Researcher: The target is the head-tail connector protein from Niameybacter massiliensis.

Target sequence: MKEVKTVEDHEAEIKAYLKEHLKVEDDEDDHIITLQMKAGFAYLKNAGVKVESVKRDADNYELYKLAVFMIVGSWYENRSTVITGTISKELEHSLTSIIIQLKNVSAEVV

Starting binder: SDEEELKEALREVAEALEKNGLGDYAQLLQLYLKYPGIEEEDIEEVAEKIVEKAGREEVERFIRALARQGSEEIRRMVRLLRKALAQ

Here is the predicted structure of the unmutated complex.
Amino acid sequence: MKEVKTVEDHEAEIKAYLKEHLKVEDDEDDHIITLQMKAGFAYLKNAGVKVESVKRDADNYELYKLAVFMIVGSWYENRSTVITGTISKELEHSLTSIIIQLKNVSAEVV
Amino acid sequence: SDEEELKEALREVAEALEKNGLGDYAQLLQLYLKYPGIEEEDIEEVAEKIVEKAGREEVERFIRALARQGSEEIRRMVRLLRKALAQ
């Protein structure tokens, strides 16, 4: 089992993952991605996902990063006119099985 | 209702930001209001960029529009913008 380092390393790792997969090269967009990432963390936390439980298992942590990527990718692609910062119904449906798995891991004692 | 009035104020500010080429920043402010866990220090640079690009007069107008609302979330956003104006 691969353990994720400190909180700072966790954020840095996920931000690098996001920038690579969104192909973000503009330094100005770095602050946009950081804030969207932190909002994504809050979304998953509010949905019942506990990152400390999830990061104990590399496969579950990869799913967590995928979930963050799906959320942030949606906001990043639609960033010019967001009245409420919502998650679309299509995205919510795609996230459902991932979030259920991560919630189940989060509810279990490790 | 207070929720409808809040939505109108945010829409007004978001539209003004879009006219100034700052639509990205409108989204970020809305995410800041919606999701606990984004700290004020995380959003401060965005507020500073809004003042730089939109100008002090426009930001004072944003503050006046937002100050009509009394919610705690809006008061935090008003403090953020006022802090950026003080820079």

Modeller: Every structure and binding outcome here is computed, and none is measured.

Researcher: In the binder, L28 on helix 2 packs against target I32 and L35, and loop residue Y35 against target A39, A42, Y43 and W75. Is L28M+Y35K a poorer binder than the start?

Modeller: Yes, far poorer by prediction, with no reliable pose. Lysine probably suits that hydrophobic patch badly, though methionine may contribute.

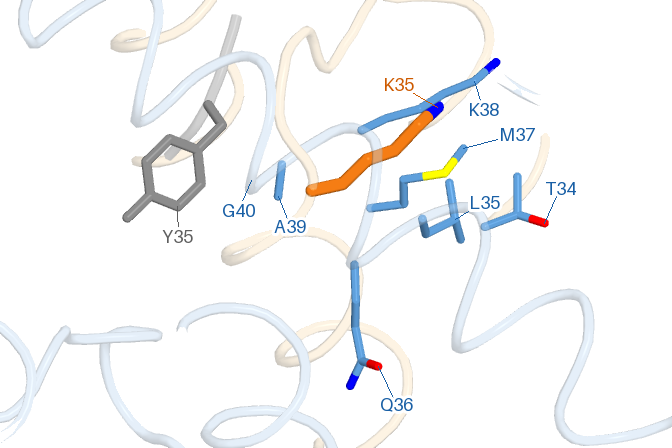
Y35K overlaid on the earlier pose near target L35, K38 and A39, with the old side chain gray, the new orange and the target blue. Only one of the repeated predictions is pictured each time, with dashes for its possible hydrogen bonds; the text goes by what most predictions agree on, which may be fewer bonds.

Researcher: Binder Y25 hydrogen-bonds to target E28, and loop residue I38 rests on target L35, K38 and A39. Which way does binding move with Y25R+I38A?

Modeller: Sharply downward, with no dependable docking predicted. Both edits remove hydrophobic surface, which may be the cost.

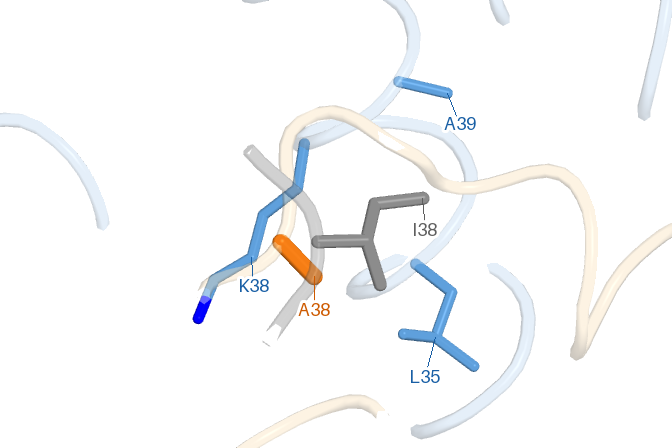
I38A overlaid on the earlier pose beside target L35, K38 and A39.

Researcher: Binder Q27 hydrogen-bonds to target Q36 and the W75 backbone, and packs against W75 and R79. On helix 3, I43 touches target L35. How does Q27Y+I43K compare?

Modeller: It falls far short in the model and finds no convincing pose. Tyrosine probably cannot reproduce the amide's bonds, and lysine brings charge to a hydrophobic contact.

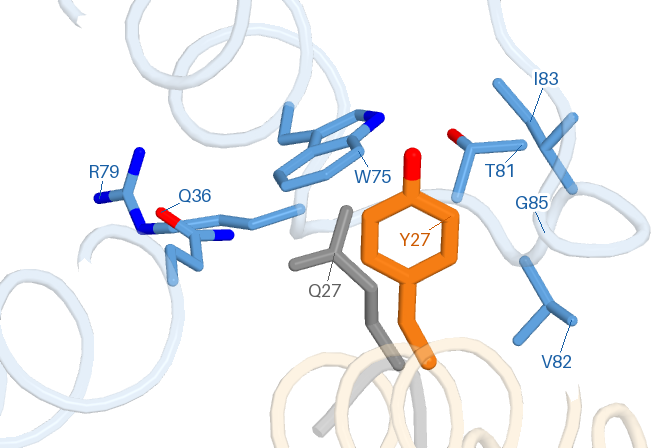
Q27Y with target Q36, W75 and R79.

Researcher: Neither binder L22, in a loop, nor R76, on helix 5, steadily touches the target. Weaker or stronger with L22R+R76Q?

Modeller: Predicted stronger, so this becomes the working design. Neither new residue makes steady contact. Binder D24 leaves the like-charged target D29, while K53 loses its salt bridge to target E28. The contacts don't clearly explain the gain.

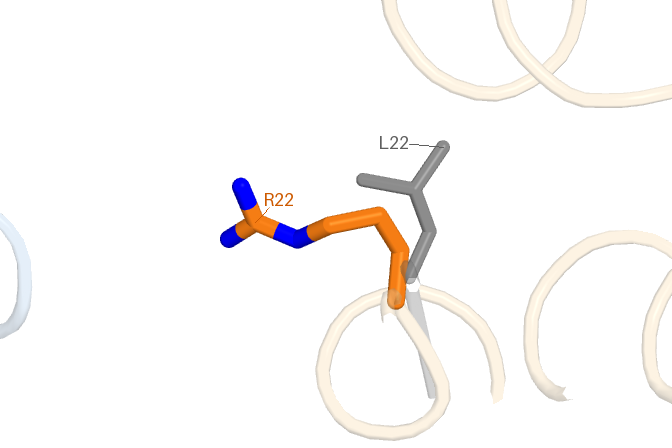
L22R, with no target residue near enough to draw.

Researcher: Binder Y25 now bonds to and packs against target H31, Q27 keeps its bonds, and L31 lies against target Q36, A39, W75 and G85. Is Y25T+Q27V+L31W poorer than the working design?

Modeller: Yes, predicted much poorer, without a trustworthy pose. Valine's side chain cannot hydrogen-bond, threonine has less reach, and tryptophan may crowd the site.

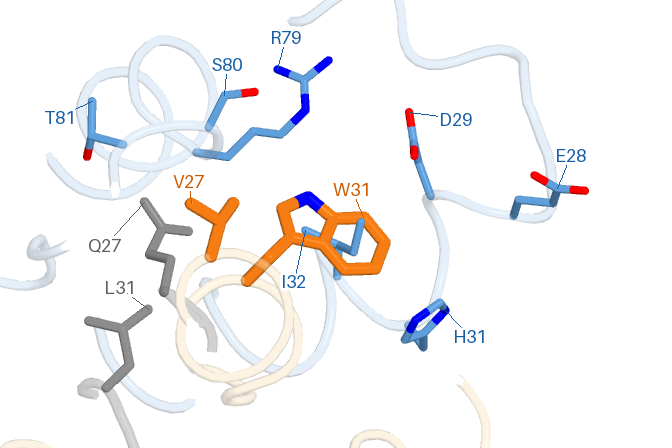
Q27V and L31W overlaid on the earlier pose, with target H31, I32 and R79.

Researcher: Binder Q27 bridges target Q36 and W75, and I38 touches target L35. Which direction with Q27N+I38L?

Modeller: Downward, the model says. N27 only grazes target Q36, W75 and R79, L38 shifts to target K38, and binder I43 loses target L35. An amide one carbon shorter probably cannot reach its partners.

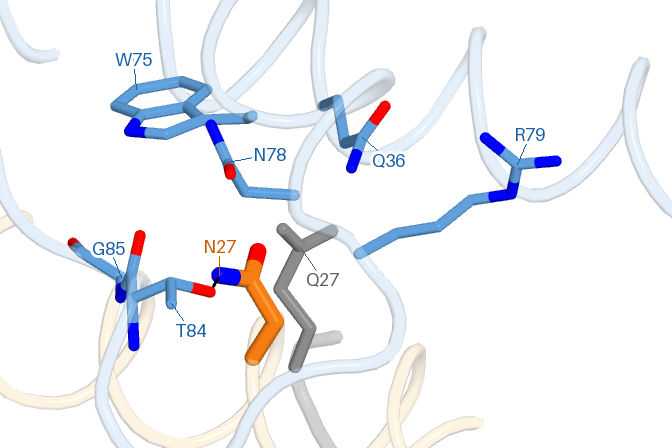
Q27N with target Q36, W75 and R79.

Researcher: Binder A9 and K19 on helix 1, and Y32 on helix 2, lack steady target contacts. How does A9V+K19R+Y32F compare?

Modeller: It outperforms the working design in prediction and replaces it. V9 and R19 make no steady contact, but F32 packs against target L35 and A39, and binder Y25 gains target I32 and L35, although other packing is lost. Dropping the hydroxyl plausibly suits this nonpolar surface, but its effect is not isolated.

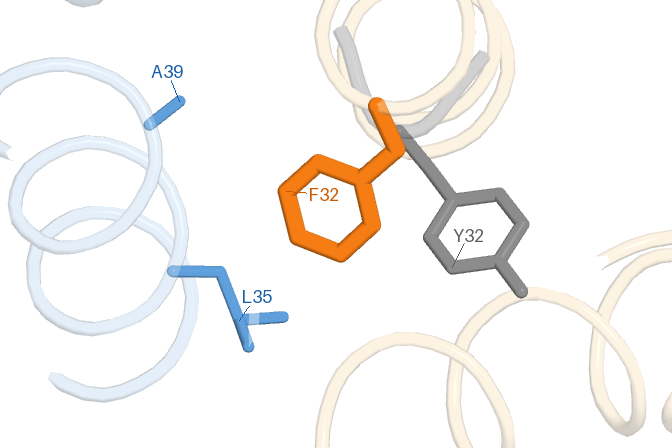
Y32F with target L35 and A39.

Researcher: Binder D24 sits near target E28, packs against I32 and shares a backbone hydrogen bond with R79. Binder Y25 covers target I32 and L35, and Q27 bonds as before. Weaker or stronger with D24L+Y25T+Q27W?

Modeller: Far weaker as modelled, with no settled pose. Three helix 2 contacts change together, and losing Q27's amide is one likely cause.

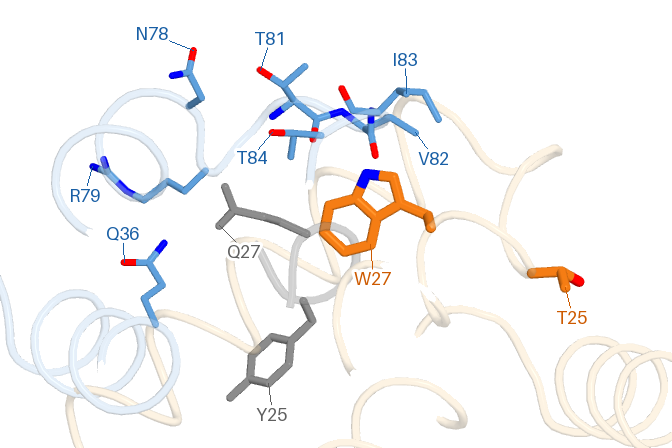
Q27W and Y25T overlaid on the earlier pose, with target Q36, R79 and T84.

Researcher: Binder E39, in a loop, pairs with target K38 but lies near the like-charged target E11. Is D24L+E39Q poorer, with D24 leaving those same contacts?

Modeller: Yes, much poorer by prediction, and its placement is uncertain. Removing two possible repulsions is not enough. Aspartate may suit the neighbourhood of target R79 better than leucine.

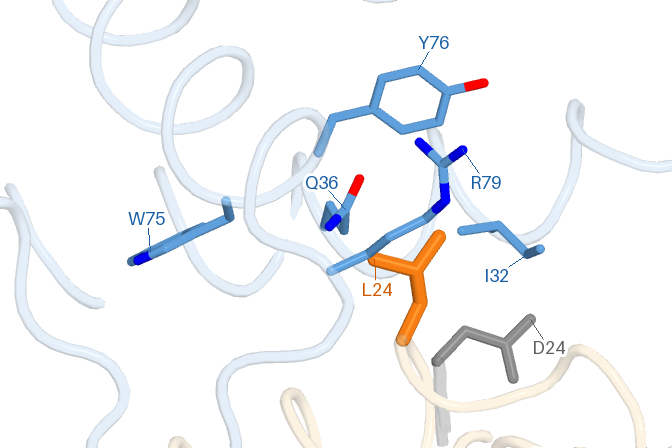
D24L with target I32, Q36 and R79.

Researcher: On helix 1, binder E18 touches target V82, and R22 now forms a salt bridge with target E28. Where does binding go with E18M+R22L?

Modeller: Steeply downward in the prediction. M18 touches target S80 and V82, but L22 has no steady partner. The lost bridge probably matters, which fits the earlier gain when arginine arrived.

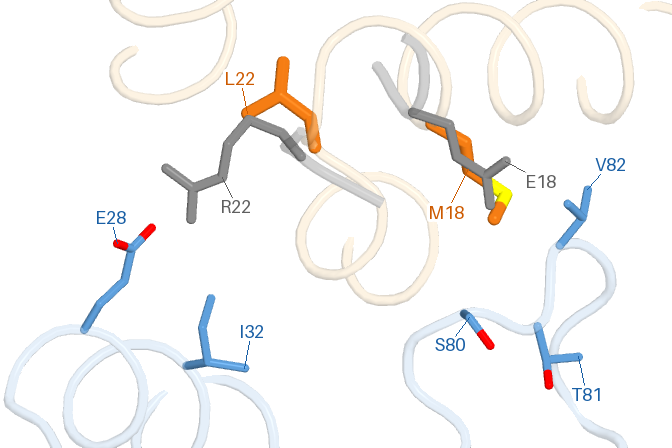
E18M and R22L with target E28, S80 and V82.

Researcher: Binder G23 on helix 2 just brushes target R79, and E39 pairs with target K38. How does G23A+E39D compare?

Modeller: Its predicted affinity falls well short. A23 meets target S80, D39 hardly reaches K38, and binder Y25 and P36 lose packing against target L35 and N46. The added methyl may nudge the helix out of place.

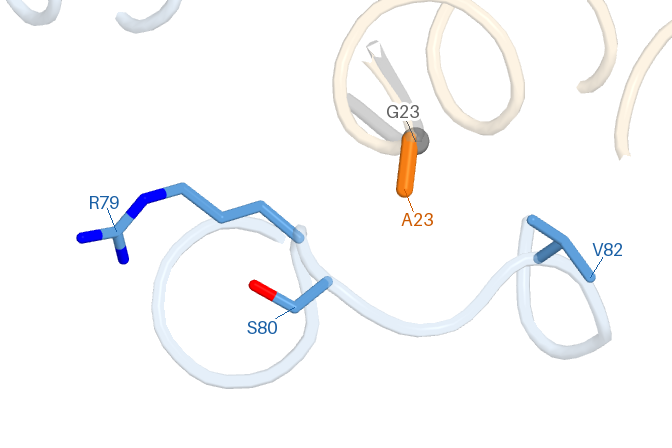
G23A with target R79, S80 and V82.

Researcher: Binder Q30 bonds to the target V82 backbone, L31 packs against target A39, W75 and G85, and E45 on helix 3 bonds to target H31. Weaker or stronger with Q30N+L31F+E45D?

Modeller: Predicted far weaker. F31 adds target Y43 and T86, but N30 and D45 lose their hydrogen bonds, and so does the unedited binder Q27. The larger ring may displace helix 2, while the shorter side chains lack reach.

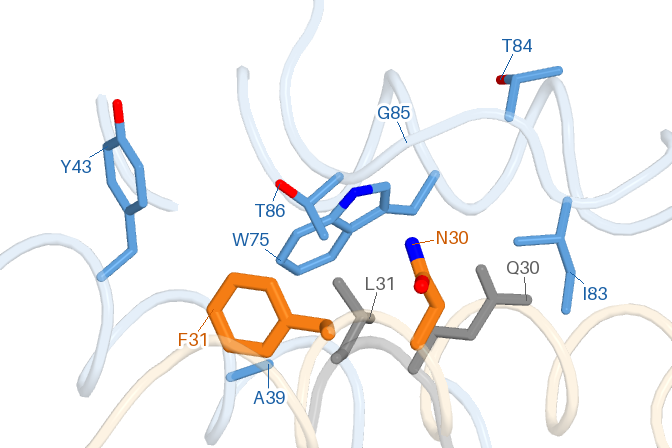
L31F and Q30N with target A39, Y43, W75 and T86.

Researcher: Binder Q27 bonds to target Q36 and W75, and F32 covers target L35 and A39. Is Q27R+F32Y poorer?

Modeller: Yes, far poorer in the model, with no credible pose. Earlier designs docked with tyrosine, so suspicion falls on arginine, which would bring positive charge near target R79.

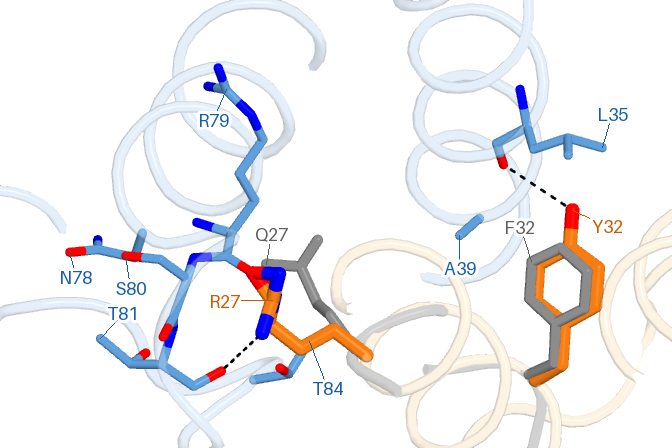
Q27R and F32Y with target L35, A39 and R79.

Researcher: On helix 3, binder D42 touches target L35 and pairs with K38, while E45 bonds to target H31. Q27 holds its usual partners. Which direction with Q27N+D42Q+E45Y?

Modeller: Far downward by prediction, with no clear docking. Removing both acids probably compounds the shortened amide's poor reach.

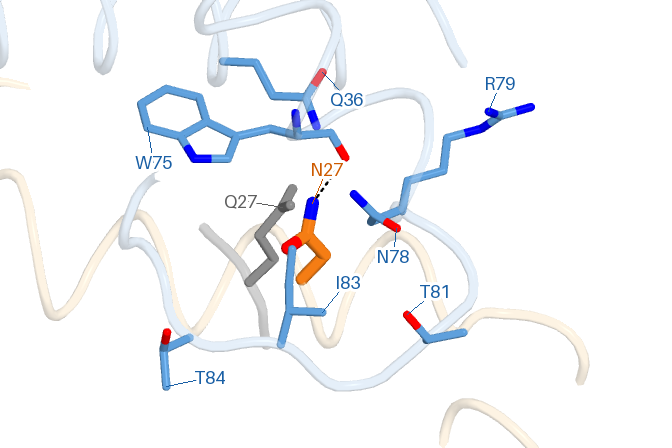
Q27N with target Q36, W75 and R79.

Researcher: Binder D24 lies by target E28, I32 and R79. In the loop, P36 touches target N46 and bonds to it through the backbone, and I38 covers target A39 and A42. How does D24K+P36A+I38V compare?

Modeller: It is predicted to fall far short, and no pose is reliable. Lysine might repel target R79, and losing proline might loosen the loop.

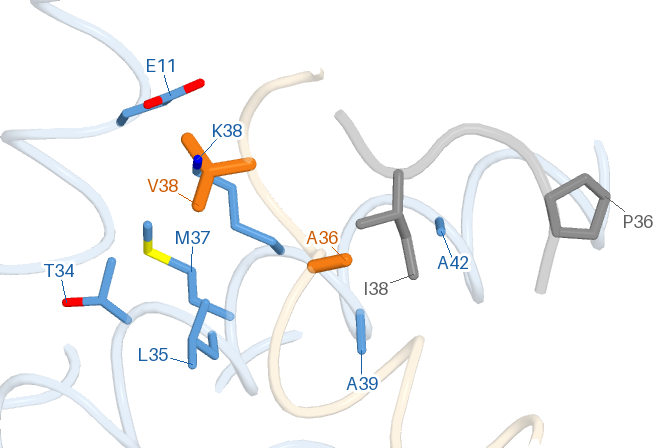
I38V and P36A overlaid on the earlier pose, with target K38, A39 and A42.

Researcher: Binder E18 touches target V82, and Q27 bridges target Q36 and W75. Weaker or stronger with E18N+Q27D?

Modeller: Much weaker as computed, without a dependable pose. Aspartate is short and cannot donate a hydrogen bond to a backbone carbonyl, a likely problem here.

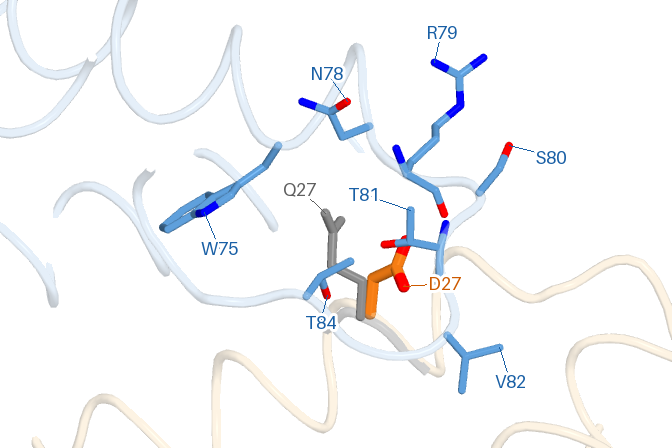
Q27D with target W75, N78 and R79.

Researcher: Binder I38 covers target A39 and A42, E39 sits by target K38 and E11, and I50 on helix 3 has no steady contact. Is I38V+E39P+I50V poorer?

Modeller: No, it is predicted to bind better and becomes the working design. V38 packs against target K38, P39 only brushes it, V50 makes no steady contact, and binder K34 gains target T86. Proline may stiffen the loop and remove repulsion from target E11. The E39 salt bridge appears dispensable, though no edit can be credited alone.

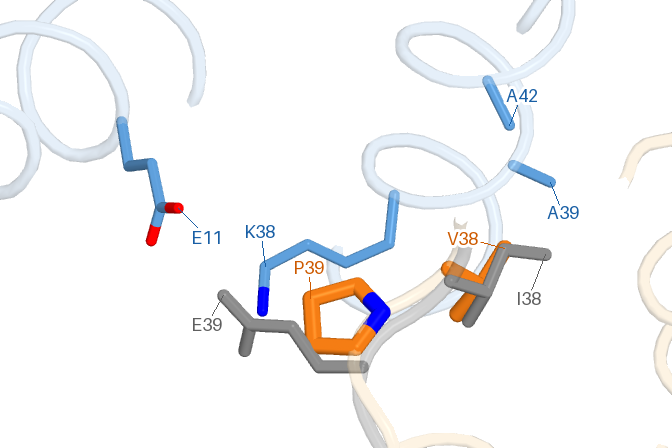
I38V and E39P with target E11, K38, A39 and A42.

Researcher: Which design is best overall?

Modeller: That last one, which carries A9V+K19R+L22R+Y32F+I38V+E39P+I50V+R76Q and is predicted to bind far better than the start.

Final sequence: SDEEELKEVLREVAEALERNGRGDYAQLLQLFLKYPGVPEEDIEEVAEKVVEKAGREEVERFIRALARQGSEEIRQMVRLLRKALAQ

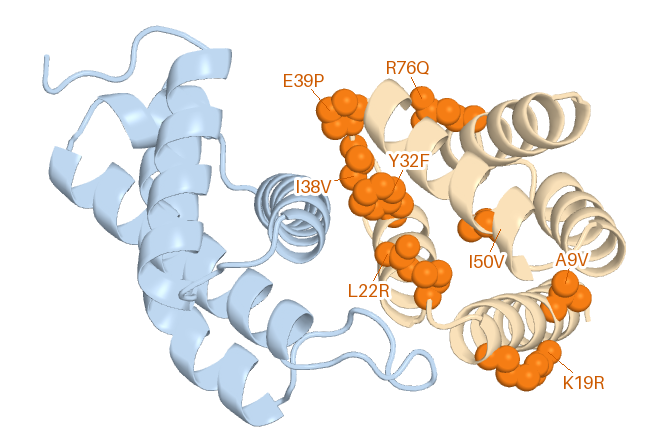
The final complex, with the target pale blue, the binder pale orange and side chains changed from the start as orange spheres.

Researcher: What does this target want from a binder?

Modeller: The predictions favor a hydrophobic face over target I32, L35, A39, Y43 and W75, supplied by leucines at binder 28 and 31 and aromatic rings at 25, 32 and 35. They favor glutamine at 27, long enough to bond to target Q36 and the W75 backbone. Every variant replacing it fares worse, though always alongside other edits.

Around that core, they favor binder R22 opposite target E28, D42 opposite target K38 and E45 opposite target H31, with G23 and D24 retained and a loop carrying P36, V38 and P39. They argue against charge on the hydrophobic face, extra bulk at 31 and shortening the side chains that hydrogen-bond to the target.